# Designing a minibinder against a bacterial response regulator

How does a small helical protein cover a greasy surface that has charges all around it? The site on this target, a bacterial response regulator, poses that problem: nonpolar side chains on its helices lie beside acidic groups and a loop lysine. Covering nonpolar surface is generally favorable, while taking water away from a charge carries a cost.

Target sequence: MNKILIVDDEKAIRDVLSDTLSFLGYEVTVASSGHEGFSLFLNDSFGLVFTDMHMPGMDGWSLARRIKDKSPNTPVVLITGSEKETVMKKLKGSFVDTVLFKPACLEDIQKTVQRLLHSRALTRRGTPSVSDSVSSQRYMKAEEQ

Starting binder sequence: SEQEANDAFLIEMAEAIIAKLEIQLANSTSPKERALIRKKLKIIRQKNAPHLKRVERRRRARQ

The predicted pose of the binder on its target:
């Protein structure tokens, strides 16, 4: 089951993201703070975490770090209305997998979730040697100089 | 601002969900399903009405 955790201290944003992701067919859990979000994360299995950037106490950057310390393969998406250039500078070297800038459209949210959950599924399965053997042979033959 | 970005985000998401529900309603022939979709539409529109008013006040203030 693809469960999504949403962490945002603003109720209206939590409600809209929950409604949107539930409409898209995901199971959603919400938290109103970074501390609540991390507590919920420790007590359940989530495929992806959405977090706001600015929150009192534990902000989205700190939450991402703590989540990755416990589960390096869990994608963390930052959703923010902050200036793109400022956010992108801090994103480098952070534990955040990607950023969605408000106002993000429904399609951007859907594509981001599908991509990150698909990428995680491939990582968890590992590399099945049988399914890739034909592609490897074709690639090696094509590289002949 | 961040508040303007939040308001735009709220409206964008609400309008997108409403549009998809209206398509589902147009394609539905089940009276029970249609009634449920109409109830969802009513709730979403009521929940988001305050945000629409706030955005309109800001738009007028900028003009």
């Amino acid at each position: 089951m693809n469960k999504i955790l949403i962490v945002d201290d603003e109720k209206a944003i939590r409600d809209v993201l929950s409604d949107t992701l539930s409409f898209l067919g995901y199971e959603v859990t919400v938290a109103s703070s970074g501390h609540e979000g991390f507590s919920l994360f420790l007590n359940d299995s989530f495929g992806l975490v959405f977090t706001d950037m600015h929150m009192p106490g534990m902000d989205g950057w700190s939450l991402a770090r703590r989540i990755k310390d416990k589960s390096p393969n869990t994608p963390v998406v930052l959703i923010t209305g902050s200036e793109k250039e400022t956010v992108m500078k801090k994103l480098k070297g952070s534990f955040v997998d990607t950023v969605l800038f408000k106002p993000a459209c429904l399609e951007d949210i859907q594509k981001t979730v599908q991509r990150l959950l698909h990428s995680r599924a491939l990582t968890r399965r590992g590399t099945p040697s049988v399914s890739d053997s034909v592609s490897s042979q074709r690639y090696m033959k094509a590289e002949e100089q | 601002s961040e508040q303007e970005a939040n308001d735009a985000f709220l409206i964008e998401m609400a309008e997108a969900i409403i549009a998809k529900l209206e398509i589902q309603l147009a394609n539905s022939t089940s009276p029970k399903e249609r009634a449920l979709i109409r109830k969802k539409l009513k709730i979403i529109r009521q929940k988001n009405a305050p945000h629409l008013k706030r955005v309109e006040r800001r738009r007028r203030a900028r003009q």

All structures and binding outcomes here are computed, not measured.

The 63-residue binder begins with helix 1 lying across the site and helix 2 touching its edge. Each design modifies the best one so far, called the working design. Substituted positions always belong to the binder.

## 1. Positions 2 and 9

Changing E to R at position 2 and F to N at position 9 gives a predicted loss in binding. In helix 1, E2 only grazes the target, whereas F9 nestles among target I13, L17, K102, P103, A104 and I109. The variant cannot be placed reliably. Polar asparagine plausibly suits this largely nonpolar pocket poorly, although neither substitution is isolated. We keep the starting binder.

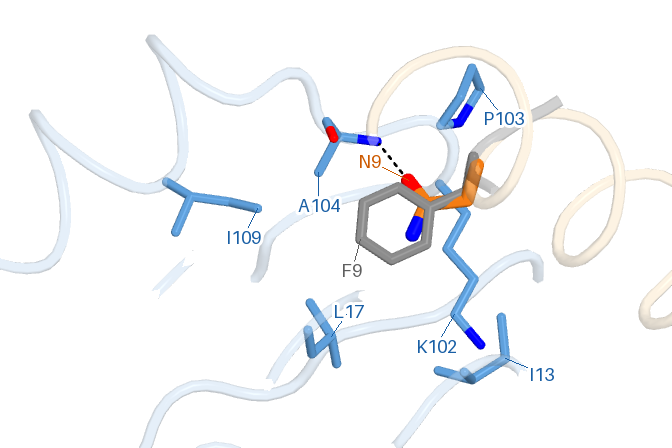
F to N at position 9, with the old side chain gray, the new one orange, and target residues including I13, L17 and P103 blue. Dashes in these pictures mark polar contacts in a single prediction; some don't hold up in repeat predictions, and the text doesn't count them.

## 2. Positions 5 and 48

Swapping A to R at position 5 and N to R at position 48 boosts predicted binding. A5 in helix 1 scarcely reaches the target's loops, but R5 rests against target G81 and K102 and hydrogen-bonds to the G81 backbone. In helix 2, N48 brushes target V16, while R48 finds no lasting partner. The contacts point to R5 without proving it responsible. This becomes the working design.

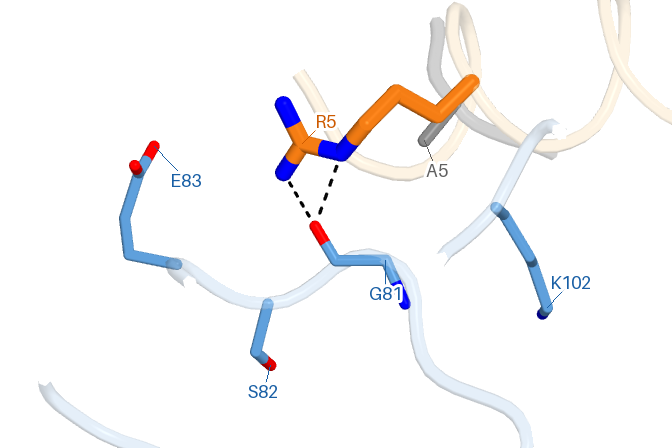
A to R at position 5, beside target G81, S82, E83 and K102.

## 3. Positions 5 and 6

Carrying R to E at position 5 and N to E at position 6, the binder is predicted to bind far worse. R5 had hydrogen-bonded to the target's G81 backbone, and N6 to target E10 and K102. Now no dependable arrangement emerges. Glutamate cannot donate hydrogen bonds as these side chains do, and nearby target acids may repel it. Both substitutions are dropped.

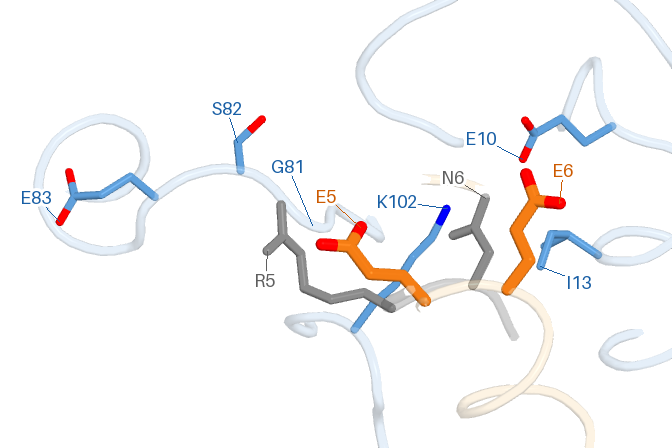
R to E at position 5 and N to E at position 6, near target E10, G81, E83 and K102.

## 4. Positions 5, 6, 12 and 48

Once we change R to E at position 5, N to E at position 6, E to R at position 12 and R to L at position 48, modelled binding is much looser. The placement is again uncertain, so we cannot tell whether R12 keeps the contact of E12 with target C105. The added substitutions do not rescue the glutamate pair, and design 2 stands.

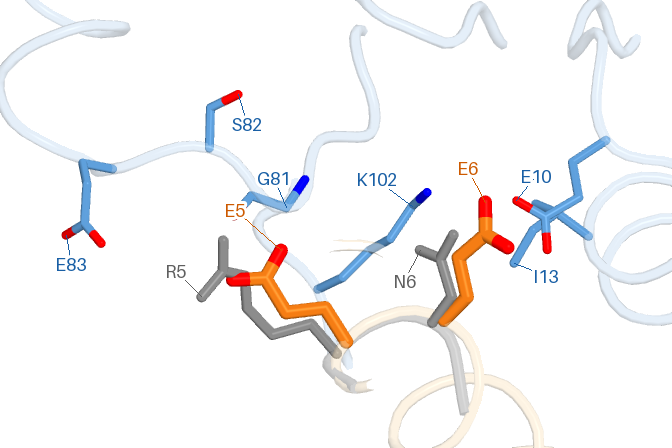
R to E at position 5 and N to E at position 6, laid onto the earlier pose near target E10, E83 and K102.

## 5. Positions 6 and 51

With N to D at position 6 and H to D at position 51, the predicted grip tightens greatly. Position 6 trades hydrogen bonds with target E10 and K102 for a salt bridge to that lysine. In helix 2, D51 settles against target A12, which H51 only skimmed. Binder R48 also gains a salt bridge to target D19, and binder M13 reaches target T20. Charge pairing on both helices may explain the gain, and we carry both substitutions forward.

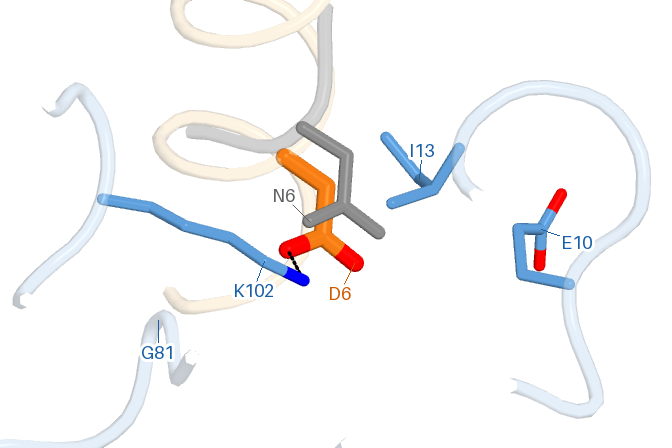
N to D at position 6, beside target E10, I13, G81 and K102.

## 6. Positions 5 and 48

The binder with R to Q at position 5 and R to P at position 48 is expected to bind far less avidly. In the working design, R5 pairs with target E83 and R48 with target D19. The variant has no trustworthy placement, but neither replacement can form a salt bridge, and proline may also disrupt helix 2. The arginines stay.

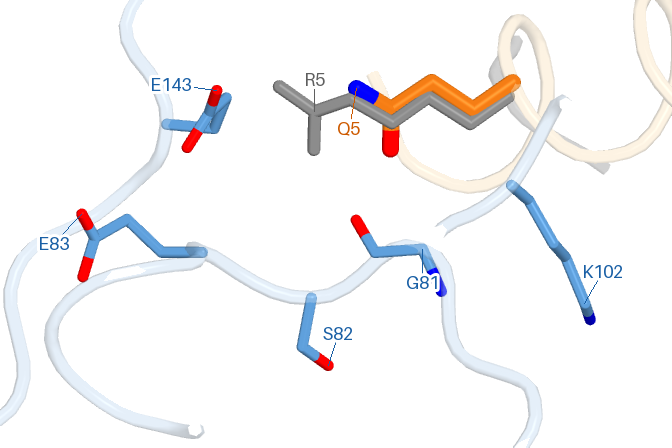
R to Q at position 5, near target G81, E83 and K102.

## 7. Positions 6 and 12

The predicted outcome of D to M at position 6 and E to R at position 12 is a large loss. Previously D6 paired with target K102 and E12 lay against target C105. No convincing complex shows what replaces these contacts. Methionine offers the lysine no charged partner, a possible cause, though the charge reversal may contribute. We retain design 5.

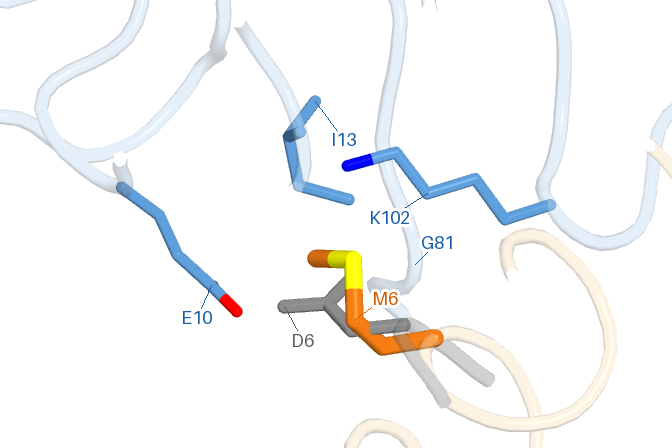
D to M at position 6, near target E10, I13 and K102.

## 8. Positions 8 and 21

Swapped into the working design, A to R at position 8 and L to Q at position 21 leave computed binding about the same. R8 touches target P103 as alanine did, and Q21 meets target F23 as leucine did. Elsewhere, binder F9 gains target I79, while binder E12 loses target C105. These two helix 1 positions seem to tolerate polar side chains, but neither substitution is kept.

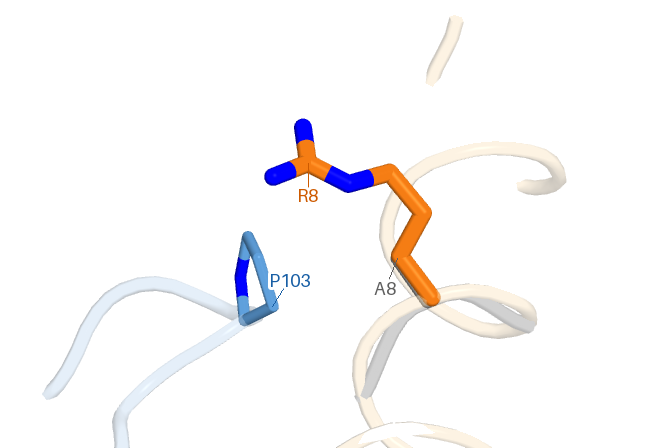
A to R at position 8, beside target P103.

## 9. Positions 5 and 9

Carrying R to W at position 5 and F to I at position 9, the binder binds far worse in the model, and its position on the target is unresolved. Tryptophan cannot reproduce the salt bridge to target E83. Isoleucine branches close to the backbone and may fit poorly between target I13 and P103. Either could be responsible, and both are discarded.

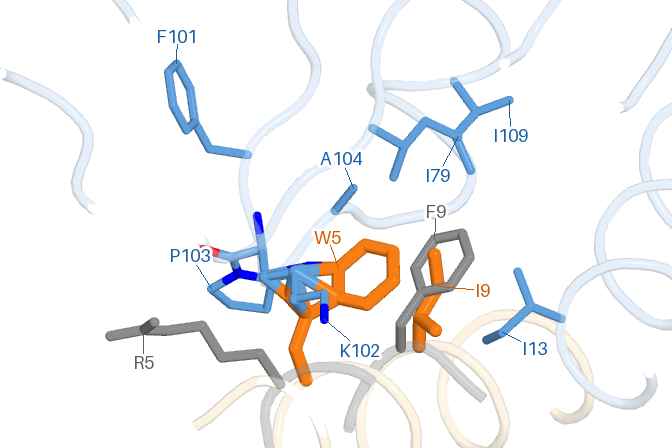
F to I at position 9 and R to W at position 5, with target I13, K102, P103 and A104.

## 10. Positions 2, 9, 44 and 48

After changing E to I at position 2, F to Y at position 9, I to T at position 44 and R to E at position 48, predicted binding is much weaker. With no reliable complex, we reason from the old contacts. E48 would put an acid where arginine paired with target D19, and Y9 would bring a hydroxyl into a mostly nonpolar pocket. None of the four is kept.

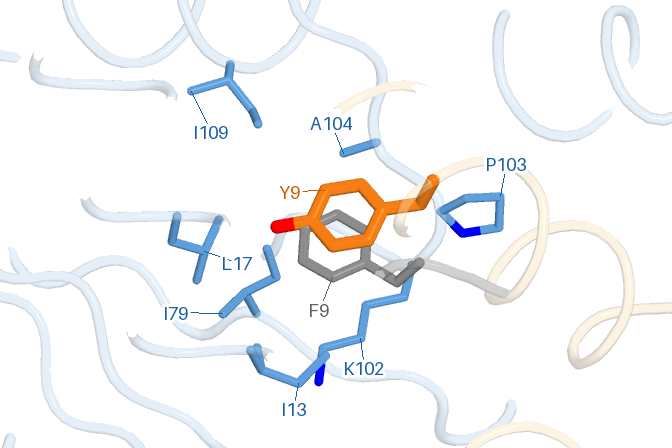
F to Y at position 9, among target I13, L17, I79 and I109.

## 11. Positions 9 and 51

With F to I at position 9 and D to L at position 51, the computed grip loosens sharply. F9 had filled the pocket beside target I13, and D51 had rested on target A12. The variant finds no clear seat. This second loss with isoleucine suggests a shape mismatch, although each time another substitution accompanies it. Design 5 stands.

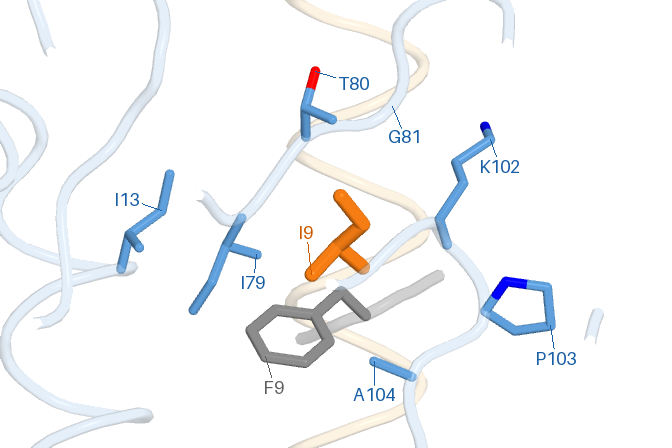
F to I at position 9, near target I13, I79, K102 and P103.

## 12. Positions 9, 10, 17 and 48

The binder with F to L at position 9, L to F at position 10, I to T at position 17 and R to L at position 48 is predicted to bind much less avidly. Its new contacts cannot be assigned. F10 may crowd target A12 and V16, T17 offers target F23 less nonpolar surface, and L48 cannot pair with target D19. We cannot blame any one substitution, and the set is dropped.

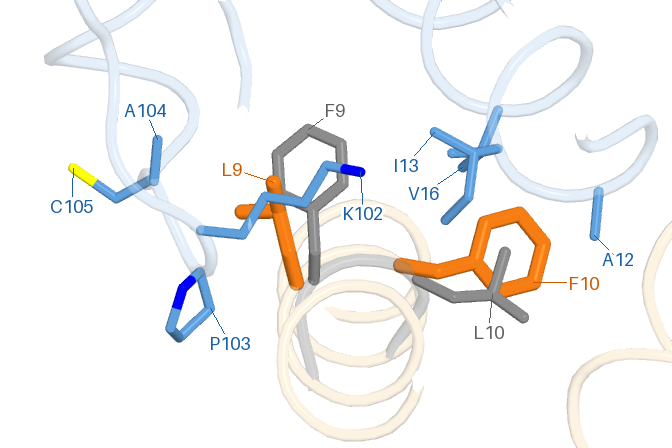
F to L at position 9 and L to F at position 10, laid onto the earlier pose beside target A12, I13, V16 and P103.

## 13. Positions 6 and 48

Changing D to Y at position 6 and R to Y at position 48 brings a large predicted loss. Y6 lies against target E10 and I13, and Y48 hydrogen-bonds to target D19 and the backbone of target D15 and V16. However, the salt bridges to target K102 and D19 from these positions disappear, as does the one from binder R5 to target E83. The new contacts apparently cannot compensate, so we keep design 5.

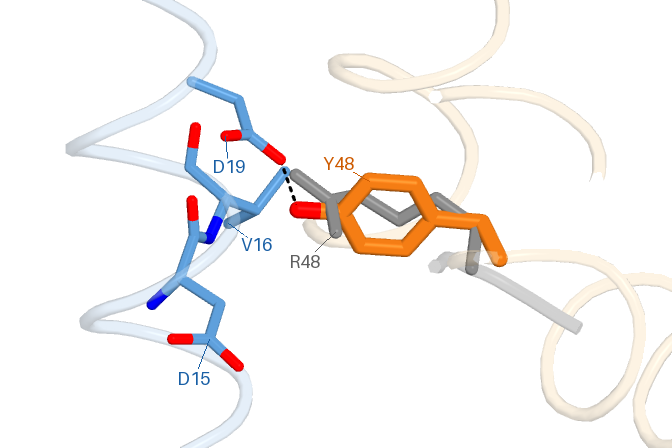
R to Y at position 48, beside target D15, V16 and D19.

## 14. Positions 6, 9, 10 and 47

Introducing D to P at position 6, F to H at position 9, L to D at position 10 and K to F at position 47 severely impairs modelled binding. The binder sits differently. P6 and H9 make no stable contact, while F47, whose predecessor paired with target D19, occupies the patch around target V16, L17 and I109. Helix 1 has probably lost too much of its nonpolar face. The working design is unchanged.

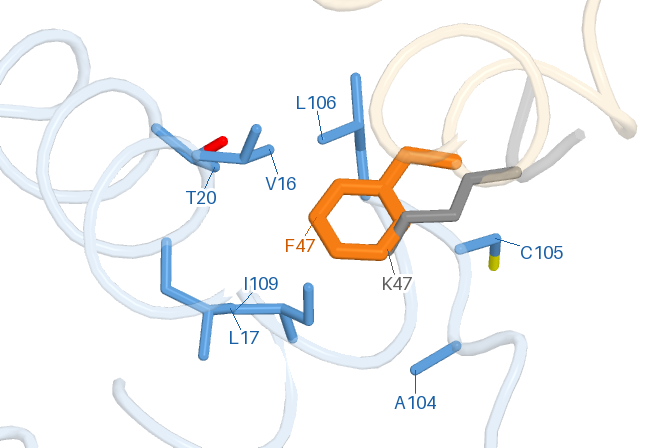
K to F at position 47, with the old binder laid onto the new pose near target V16, L17, L106 and I109.

## 15. Positions 2 and 51

Carrying E to T at position 2 and D to E at position 51, the binder is expected to bind worse. T2 still touches target G81, and E51 still touches target A12, but the longer acid comes close to target D15. Repulsion is possible, though such similar contacts do not clearly explain the loss. Neither substitution is retained.

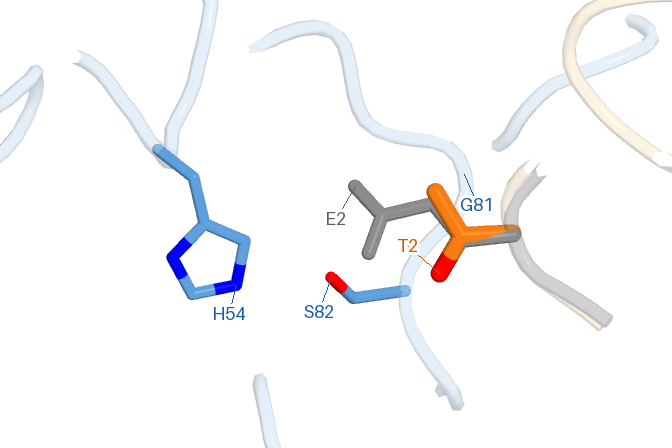
E to T at position 2, near target H54, G81 and S82.

## 16. Positions 6, 11 and 13

Once we change D to S at position 6, I to V at position 11 and M to L at position 13, predicted binding is much tighter. S6 holds target K102 through a hydrogen bond, perhaps avoiding the cost of an acid near target E10. L13 keeps target V16, L106 and I109, and exchanges target T20 and C105 for L17, possibly a snugger nonpolar fit. Position 11 has no steady contact before or after. All three enter the working design, with the credit unresolved.

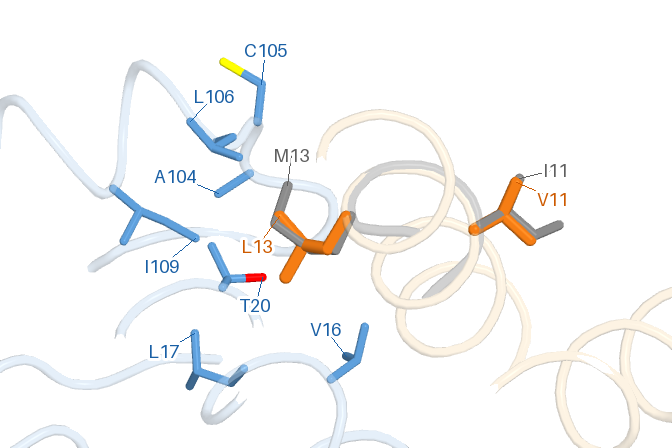
M to L at position 13 and I to V at position 11, with target V16, L17, L106 and I109.

## 17. Positions 8, 16 and 17

With A to V at position 8, A to G at position 16 and I to V at position 17, the modelled grip loosens greatly. V8 keeps target P103, but G16 hardly reaches target L106 and V17 loses target D19. Binder E12, I44 and R48 also shed contacts. Thinner packing across both helices may be the cause, and we stay with design 16.

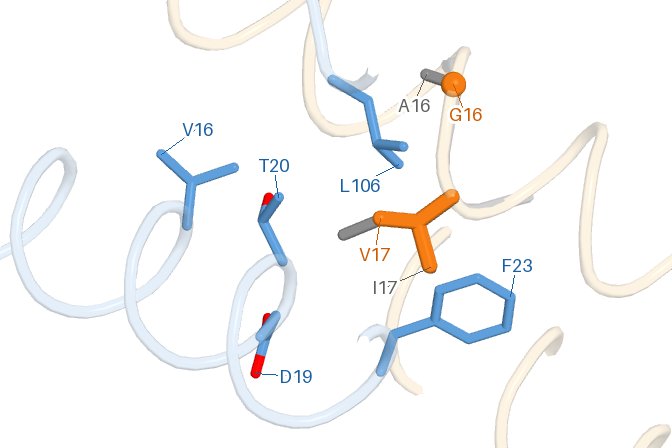
I to V at position 17 and A to G at position 16, near target D19, T20, F23 and L106.

## 18. Positions 5, 12, 14 and 16

The binder with R to Q at position 5, E to D at position 12, A to V at position 14 and A to R at position 16 is predicted to bind far less avidly. Q5 loses the hydrogen bond to the target's G81 backbone, D12 only grazes target C105, and V14 remains marginal. R16 lies on target C105 and L106, perhaps displacing binder K20, which loses target F23 and L106. These losses may add up, and design 16 stands.

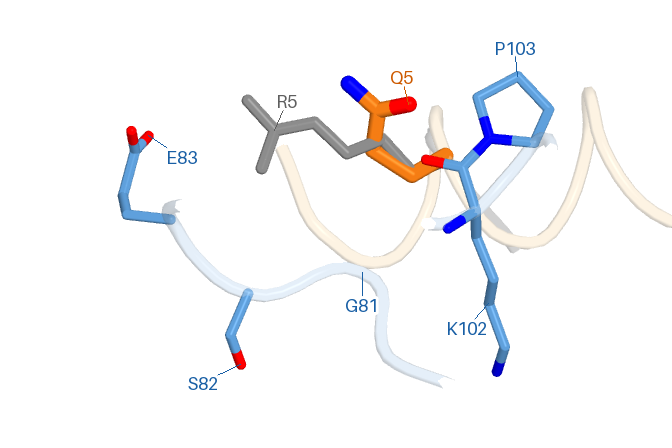
R to Q at position 5, beside target G81, E83 and K102.

## 19. Positions 9, 16, 47 and 54

The predicted outcome of F to L at position 9, A to G at position 16, K to R at position 47 and R to A at position 54 is an improvement. L9 keeps the pocket contacts except target I109, and R47 preserves the salt bridge to target D19. G16 scarcely meets target L106, and position 54 stays unengaged. Binder R48 gains contact with target D15, although binder D51 also nears that acid. The contacts do not clearly explain the gain, but L9 and G16, both seen in losing designs, are evidently acceptable in this company. All four are kept.

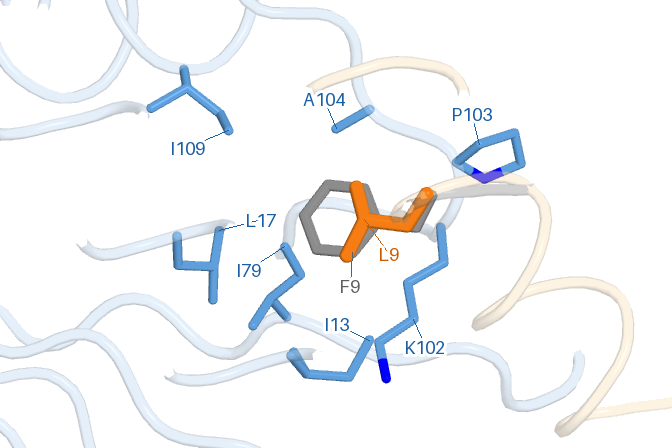
F to L at position 9, among target I13, I79, K102, P103 and A104.

## What this target wants

Design 19 is the best overall, with far better predicted binding than the start. It builds on designs 2, 5 and 16.

Final binder sequence: SEQERSDALLVELAEGIIAKLEIQLANSTSPKERALIRKKLKIIRQRRAPDLKAVERRRRARQ

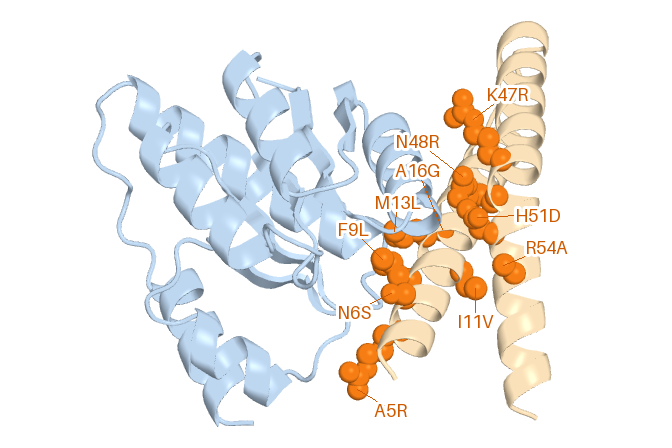
The final complex, with the target pale blue, the binder pale orange, and side chains that differ from the start as orange spheres.

The predictions favor a nonpolar stripe on binder helix 1. Position 9 takes leucine or phenylalanine in the pocket by target I13 and P103. Leucines at positions 10 and 13 cover target V16 and its neighbors, and isoleucine at position 17 meets target T20 and F23. Positions 8 and 21 appear more permissive.

Around that stripe, they favor matched polar partners. Arginine at position 5 reaches the target's G81 backbone and E83, and a small serine or aspartate at position 6 engages target K102. On helix 2, basic residues at positions 47 and 48 pair with target D19, while aspartate at position 51 rests on target A12.

The predictions disfavor designs that replace binder R5 or R48, put long or bulky side chains at position 6, or put polar residues or isoleucine at position 9. Because every design changes several residues together, these preferences are inferred from combinations and may shift with the surrounding sequence.